The target was a bacterial iron-sulfur cluster assembly accessory protein. The site in question combined a helical face, bearing both charged and hydrophobic side chains, with neighboring strands and loops. The binder was a nanobody of 124 residues.

Target sequence: MLEITEKASEMVKDFLKDRDDIQAIRIMLSQGGCSGPALGMAVDEPHDNDQEFDDRGVKFVVEKSLYERAKPIKVDYVNSEMGSGFDITSNLPVQPSSCCSSCSC

Starting nanobody sequence: QVQLQESGGGLVQPGGSLRLSCAASGFTSGPSVMSWVRQAPGEGREWVSDILSRSGRTFYADSVKGRFTIARDNVKNTLYLLMDSLKSDDTAVYYCARTDIYVEDGLIQPEEHWGQGTQVTVSS

A model of the two together, with the target as the first chain:
């Protein structure tokens, strides 16, 4: 299950306004260095191996194997002392595929 | 070079009104969120209000809803906070902030910019 809050959905829609070249928002692992990967949002188009979601009028895609590990996923927009931005929470354990950002260190 | 500069702060009595301004320069017209954030003495920063650059949709903290109004003037590149029915609890430094949303290497990234703040004091 993937959910987006109302505030976050309005900000994504505002970002996507007049951006016809963007077909979906991908939830994916992004490089977190040696501290481990974190979920991020990227612009992309749907692929055959994606799980698709439409919540509050925003289309999301997540690779099916990632989704099964990470569900439930929540996308929020937060205003905190440390800053403002999108906050993506999930059930995903933090696990880099190697100890270096480059696999060939 | 991007800059945000607040003005319009001052001393007002409880129940009074004040309008804050935030002049923005150096920003592109891309998608962004403009915000007011306040910090009372000895406390952390408290979010007050947002306005979205494209839709103009507004959001308010419960503590200010119905009393404060966020507005913008795109011609002047100026953000406003209209404050009515002021209370002593509203005493704080008020900061203007702008969060630009952009794409880098396919990733959607926020980038946050802050002004220097303007003091608002509500006391009798």

All structures and outcomes were computed predictions, and none was measured at the bench. Residues are numbered sequentially along each chain, not by an antibody scheme.

In the starting model, the nanobody's CDR2 lay along the target helix, meeting Glu6, Lys7, Glu10, Asp14 and Lys17, while CDR1 touched target Met11 and Phe15. CDR3 covered Phe15 as well, paired with the target backbone at Met41 and Val43, and reached Ser84. Each candidate was made from the running best, and its changes were kept only if it ranked better.

Leu52Asn + Gly106Phe ranked worse than the starting design. Leu52 in CDR2 had rested against target Glu10, Met11 and Asp14, and Gly106 in CDR3 had shared a backbone hydrogen bond with target Val43. The candidate could not be placed reliably, so any cost of the added polarity or bulk remained conjecture.

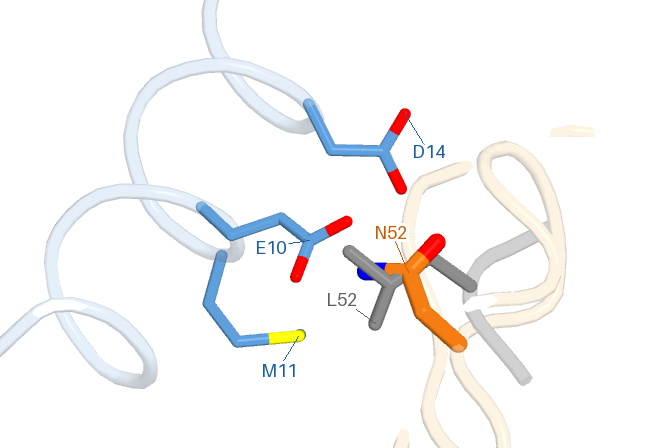
Leu52Asn is shown with the old side chain in gray, the new one in orange, and target Glu10, Met11 and Asp14 in blue. Each close-up shows one of several predicted models, with close polar atoms joined by dashes; some don't hold up in repeat predictions, and the text doesn't count them.

Arg54Lys + Ser55Thr + Thr99Arg + Ile101Phe was predicted to be beneficial and became the running best. In CDR2, Lys54 exchanged a hydrogen bond to the backbone of target Lys17 for a salt bridge with Asp18, while Thr55 kept serine's bonds to target Asp14 and added packing. In CDR3, the long Arg99 reached the backbone of target Ser84, a residue that threonine had only grazed, and the Phe101 ring touched target Phe86 as well as Phe15. Any of the four could have contributed.

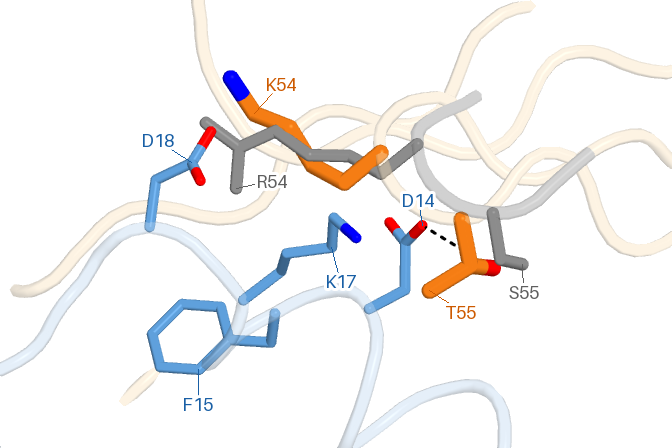
Arg54Lys and Ser55Thr appear beside target Asp14, Lys17 and Asp18.

With Val33Phe + Phe59Ala + Arg99Ser + Ile108Met, predicted binding was far weaker. The replaced residues had spanned the site: Val33 on target Met11, Phe59 on Lys7 and Glu10, Arg99 on Ser84, and Ile108 between Phe15 and the Met41 strand. No dependable pose emerged to show which loss mattered.

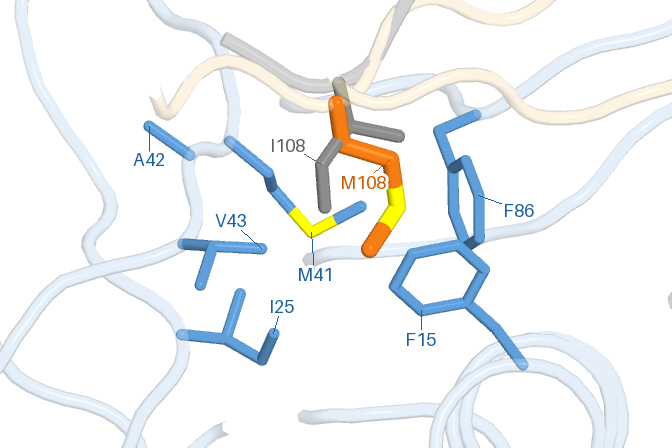
Ile108Met is drawn among target Phe15, Met41, Val43 and Phe86.

Gly56Ala + Phe59Arg + Phe101Tyr + Ile108Phe ranked far worse, and its placement was also uncertain. Arginine would have brought a positive charge near target Lys7, and the larger residues at binder positions 101 and 108 might have crowded target Phe15, but neither idea could be checked.

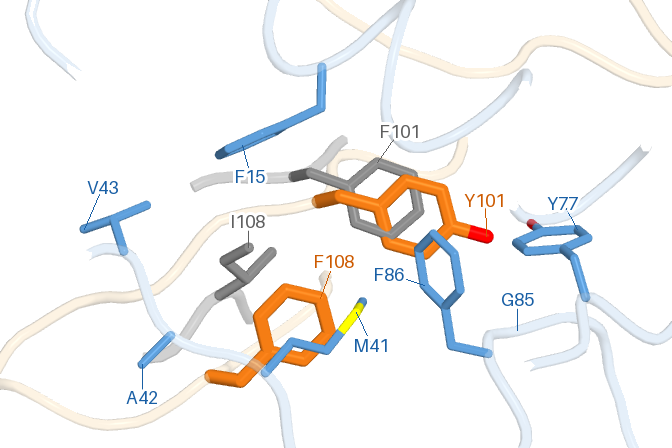
Ile108Phe and Phe101Tyr are laid onto the earlier design's pose, near target Phe15, Met41 and Phe86.

Leu107Ile + Glu111Arg was predicted to be neutral and was not kept. In CDR3, Ile107 gave up leucine's packing against target Met28, and position 111 had no lasting contact with either charge. The Met28 contact therefore seemed to count for little.

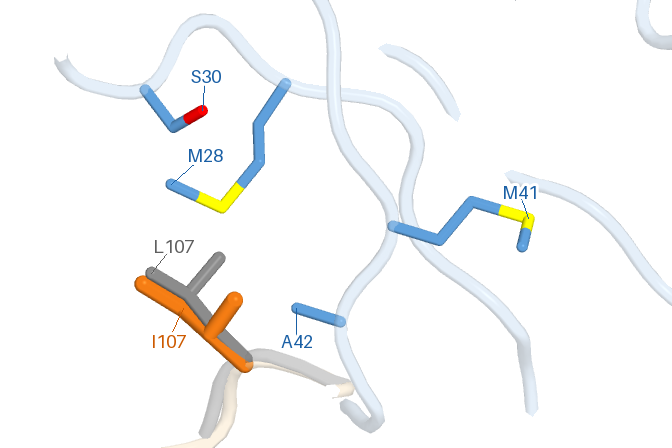
Leu107Ile is shown with target Met28, Met41 and Ala42.

Val103Leu + Leu107Ile ranked about level with the running best, which stayed in place. Leu103 in CDR3 covered target Phe15 and Val43 as valine had, and this time Ile107 held on to target Met28. Both positions appeared to accept a similar aliphatic residue.

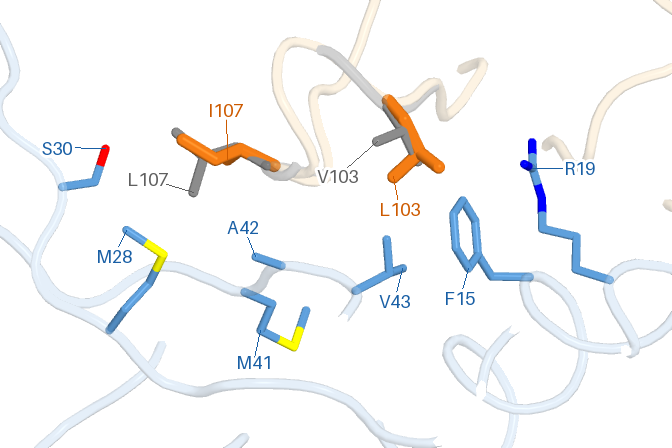
Val103Leu and Leu107Ile appear with target Phe15, Met28 and Val43.

Val103Leu + Pro110Ser was predicted to be advantageous, and both changes were carried forward. Leu103 again met target Phe15 and Val43, while neither proline nor serine at 110 made a steady contact. The contacts did not explain the gain. Since Leu103 had also appeared in a neutral candidate, removing proline may have helped CDR3 settle, though that change was never tried alone.

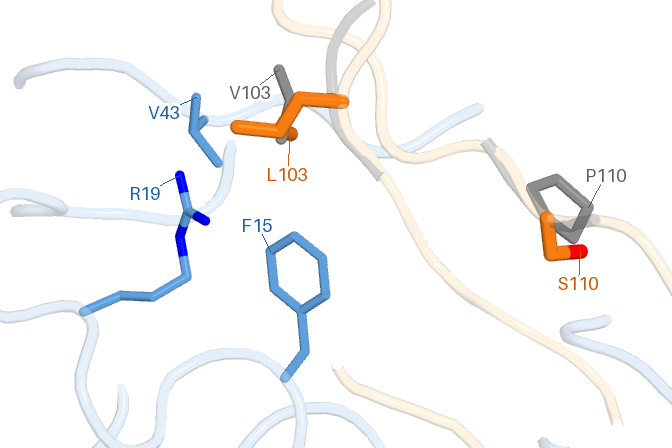
Val103Leu and Pro110Ser are shown with target Phe15, Arg19 and Val43.

Leu52Phe + Lys54Arg + Gly106His weakened predicted binding. Phe52 extended its packing to target Lys7, Arg54 bonded to the backbone of target Lys17, and His106 preserved the backbone pairing with target Val43. However, binder Thr55 lost a hydrogen bond to Asp14 and binder Val33 lost Met11, suggesting that the ring disturbed its neighbors' fit against the helix.

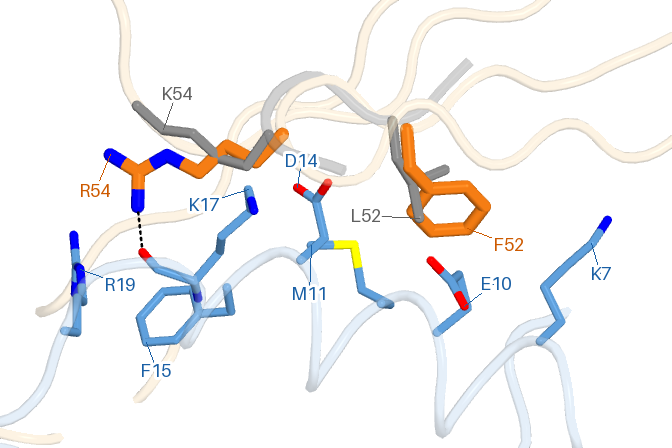
Lys54Arg and Leu52Phe are drawn with target Lys7, Met11, Asp14 and Lys17.

Thr55Ser + Arg99Thr, which restored two starting residues, ranked worse. Ser55 still bonded to target Asp14 but, lacking the methyl group, no longer packed against it. Thr99 fell short of the target Ser84 backbone. At least one of the two replaced residues was evidently useful.

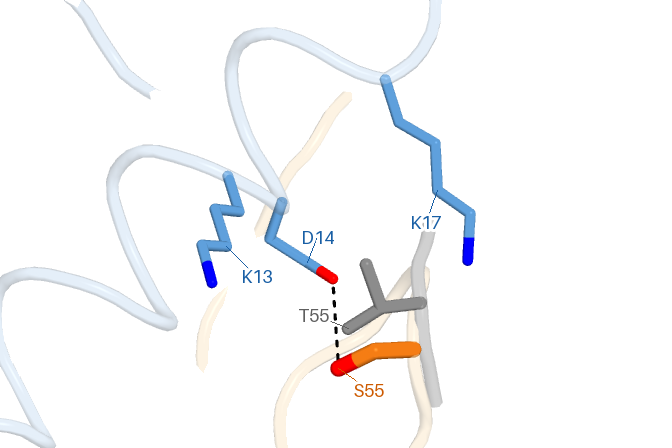
Thr55Ser appears beside target Lys13, Asp14 and Lys17.

Lys54Ser + Arg99Thr + Phe101Ile + Gln109Thr was predicted to be deleterious. Ser54 stayed against target Asp14 and Lys17, Ile101 still touched target Phe15 and Phe86, and position 109 remained out of steady contact. Plausible costs were the lost bond from Arg99 to target Ser84 and the removal of a positive charge beside the target's aspartates.

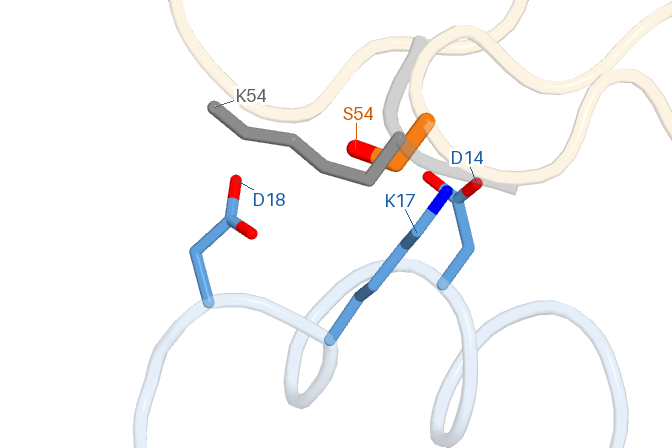
Lys54Ser is shown with target Asp14, Lys17 and Asp18.

Predicted binding was much weaker for Leu52Tyr + Arg99Tyr + Phe101Trp. Each new aromatic residue found target partners: Tyr52 bonded to the Lys7 backbone, Tyr99 bonded to Ser84, and Trp101 traded Phe86 for Met11. Yet as with Phe52, binder Val33 lost Met11 and binder Thr55 lost a bond to Asp14. The repetition suggested that a ring at 52 gained contacts at its neighbors' expense.

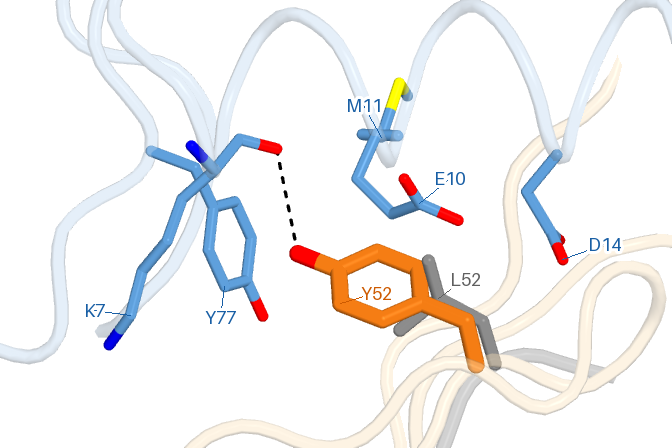
Leu52Tyr is drawn among target Lys7, Glu10, Met11 and Asp14.

Lys54Arg + Arg99Gln ranked worse. Arg54 kept lysine's contacts with target Asp14 and Lys17, and Gln99 retained the bond to the target Ser84 backbone while adding one to Tyr77. These contacts offered no explanation, and keeping the Ser84 bond did not by itself preserve the ranking.

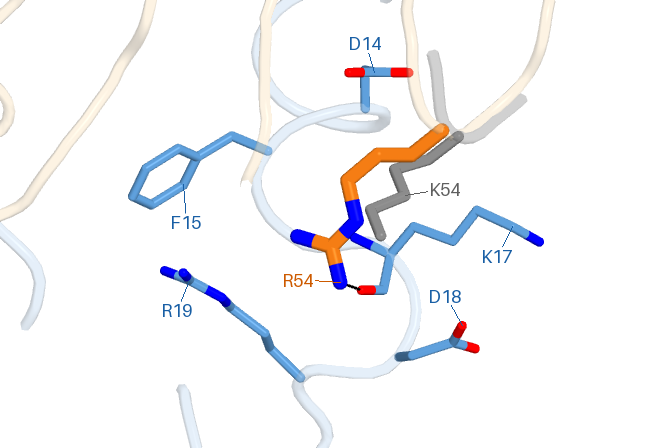
Lys54Arg appears with target Asp14, Lys17 and Asp18.

Ser29Asp + Leu52Gly + Leu107Ile strengthened predicted binding and became the running best. Gly52 surrendered nearly all of leucine's packing on the helix, but other binder residues gained: Ser53 made a backbone hydrogen bond to target Asp14, Phe59 reached Met11, and Val33 reached Tyr77. Asp29 in CDR1 had no steady partner, and Ile107 remained on target Met28. Removing the side chain at 52 may have let CDR2 sit closer, although that change was not isolated.

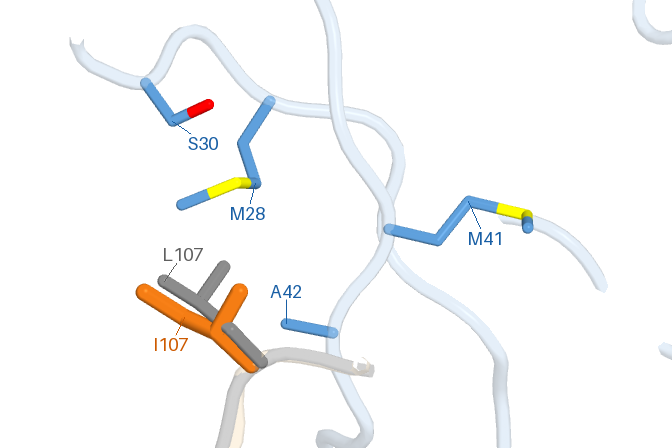
Leu107Ile is shown near target Met28, Ser30, Met41 and Ala42.

Lys54Arg + Leu103Pro + Ile107Leu + Glu112Met was predicted to be severely damaging. Arg54 lacked the salt bridge that lysine made with target Asp18 in the running best, Pro103 withdrew from target Phe15 and Val43, and Met112 could not replace glutamate's hydrogen bond to the target Ser84 backbone. Leu107 still lay on target Met28, making the other three changes likelier causes.

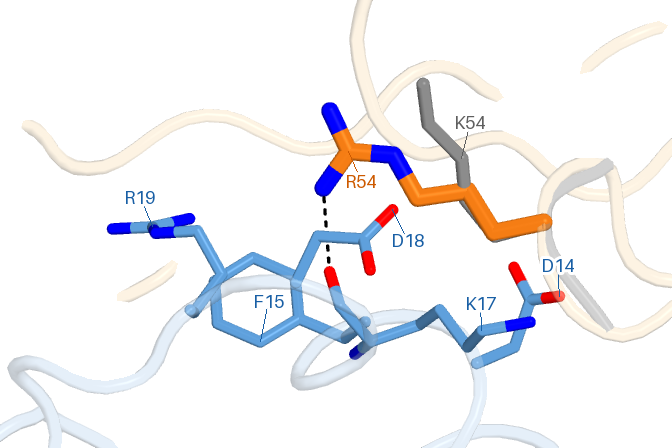
Lys54Arg is drawn beside target Asp14, Lys17, Asp18 and Arg19.

Asp50Leu + Phe59Tyr ranked worse. Asp50 in CDR2 had formed a salt bridge with target Lys7 and a hydrogen bond with Asn79; leucine offered only packing against Met11 and Tyr77. Tyr59 kept target Lys7 but lost Glu10 and Met11, and binder Arg57 lost its salt bridge to Glu10. The new hydrophobic contacts apparently did not repay the damage to this polar network.

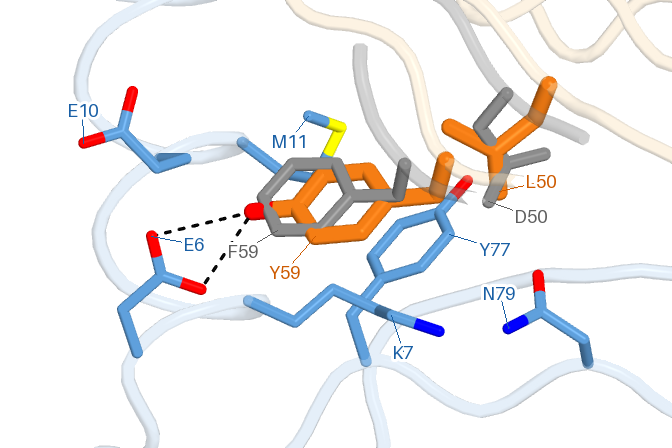
Phe59Tyr and Asp50Leu appear with target Lys7, Glu10, Met11, Tyr77 and Asn79.

For Thr58Ile + Arg99Pro, predicted binding was far weaker. Position 58 made no steady contact in either form. Pro99 lost the bond to target Ser84, and the nanobody shifted, with CDR1 picking up contacts to target Asp14 and Lys17. Proline's constrained backbone may have distorted the base of CDR3.

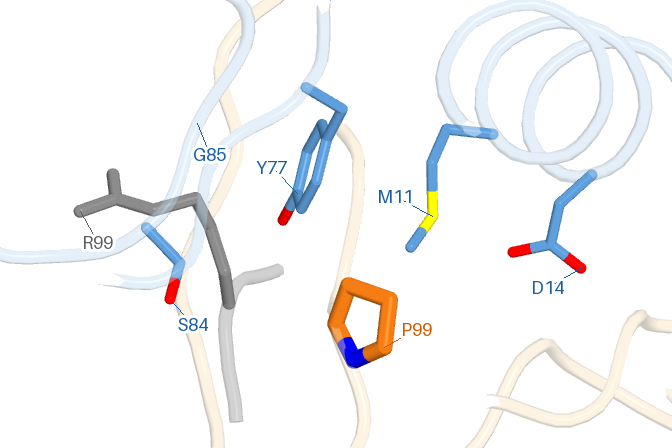
Arg99Pro is shown with target Met11, Asp14, Tyr77 and Ser84.

Thr58Ile + Arg99Thr + Glu111Arg + Glu112Met was predicted to be deleterious. Positions 58 and 111 had no regular partners before or after. Arg99 and Glu112 had both bonded to the backbone of target Ser84, and neither replacement did, which probably loosened this edge of the interface.

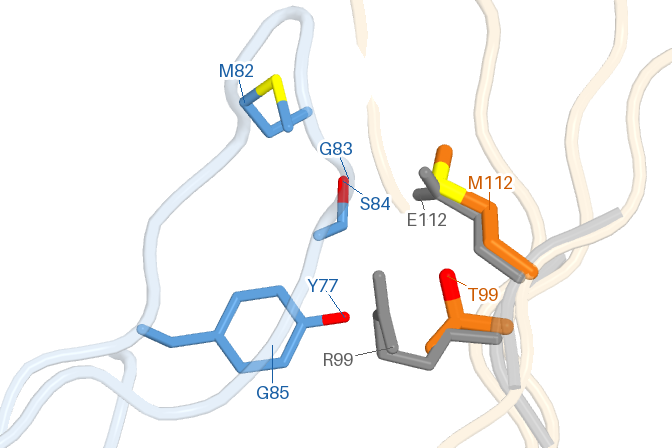
Glu112Met and Arg99Thr are drawn with target Tyr77, Gly83 and Ser84.

Leu103Lys + Ile108Leu ranked far worse. Leu108 preserved isoleucine's contacts with target Phe15 and Met41 and added Phe86, whereas Lys103 kept target Val43 but lost Phe15. A charge on this hydrophobic patch seemed the likelier cause, though the altered branching at 108 could not be excluded.

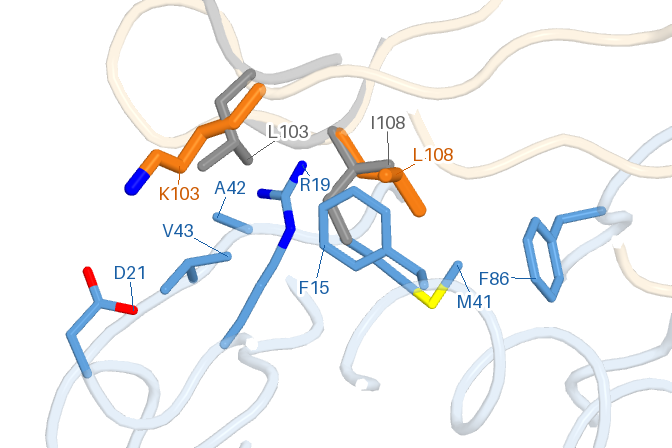
Ile108Leu and Leu103Lys appear among target Phe15, Met41, Val43 and Phe86.

Asp50Thr + Leu103Gln was predicted to be highly damaging. Thr50 kept the hydrogen bond to target Asn79 but lost the salt bridge with Lys7. Gln103 gained a bond to target Arg19 while leaving Phe15, as proline and lysine had. The new hydrogen bond seemed poor compensation for an ion pair and hydrophobic packing.

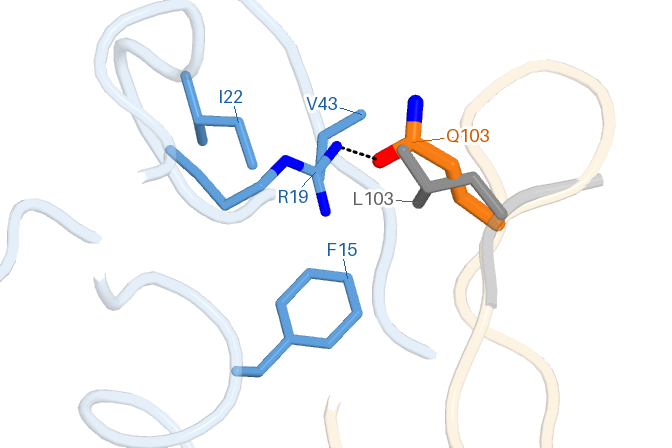
Leu103Gln is shown with target Phe15, Arg19 and Val43.

The best design overall was the candidate that introduced Ser29Asp + Leu52Gly + Leu107Ile, on top of Arg54Lys + Ser55Thr + Thr99Arg + Ile101Phe and Val103Leu + Pro110Ser. It ranked far better than the start, and its interface was predicted with confidence.

Final nanobody sequence: QVQLQESGGGLVQPGGSLRLSCAASGFTDGPSVMSWVRQAPGEGREWVSDIGSKTGRTFYADSVKGRFTIARDNVKNTLYLLMDSLKSDDTAVYYCARRDFYLEDGIIQSEEHWGQGTQVTVSS

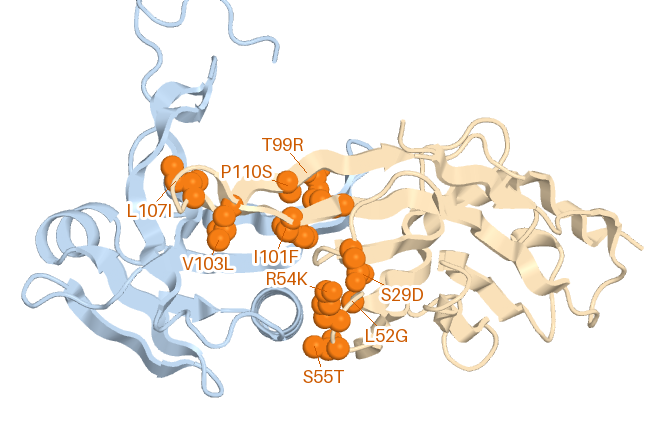
The whole final complex is shown with the target in pale blue, the binder in pale orange, and side chains that differ from the start as orange spheres.

Along the target helix, the predictions favored matched charges and close polar contacts: binder Asp50 opposite Lys7, Arg57 opposite Glu6 and Glu10, Lys54 near Asp14 and Asp18, and Thr55 bonded to Asp14. Binder Val33 and Phe59 covered target Met11, with glycine at 52 apparently leaving room. Around target Phe15 they favored hydrophobic binder residues, namely Phe101, leucine or valine at 103, and Ile108, with the CDR3 backbone paired to target Met41 and Val43. At target Ser84 they favored the long polar side chains of Arg99 and Glu112. Binder position 107 accepted either leucine or isoleucine.

Because changes always came in groups, the cautions rest on patterns across candidates. The predictions disfavored designs with an aromatic ring at binder position 52, a return to arginine at 54, a polar residue or proline at 103, or any of the tested replacements for Asp50, Phe59, Arg99, Phe101, Ile108 and Glu112.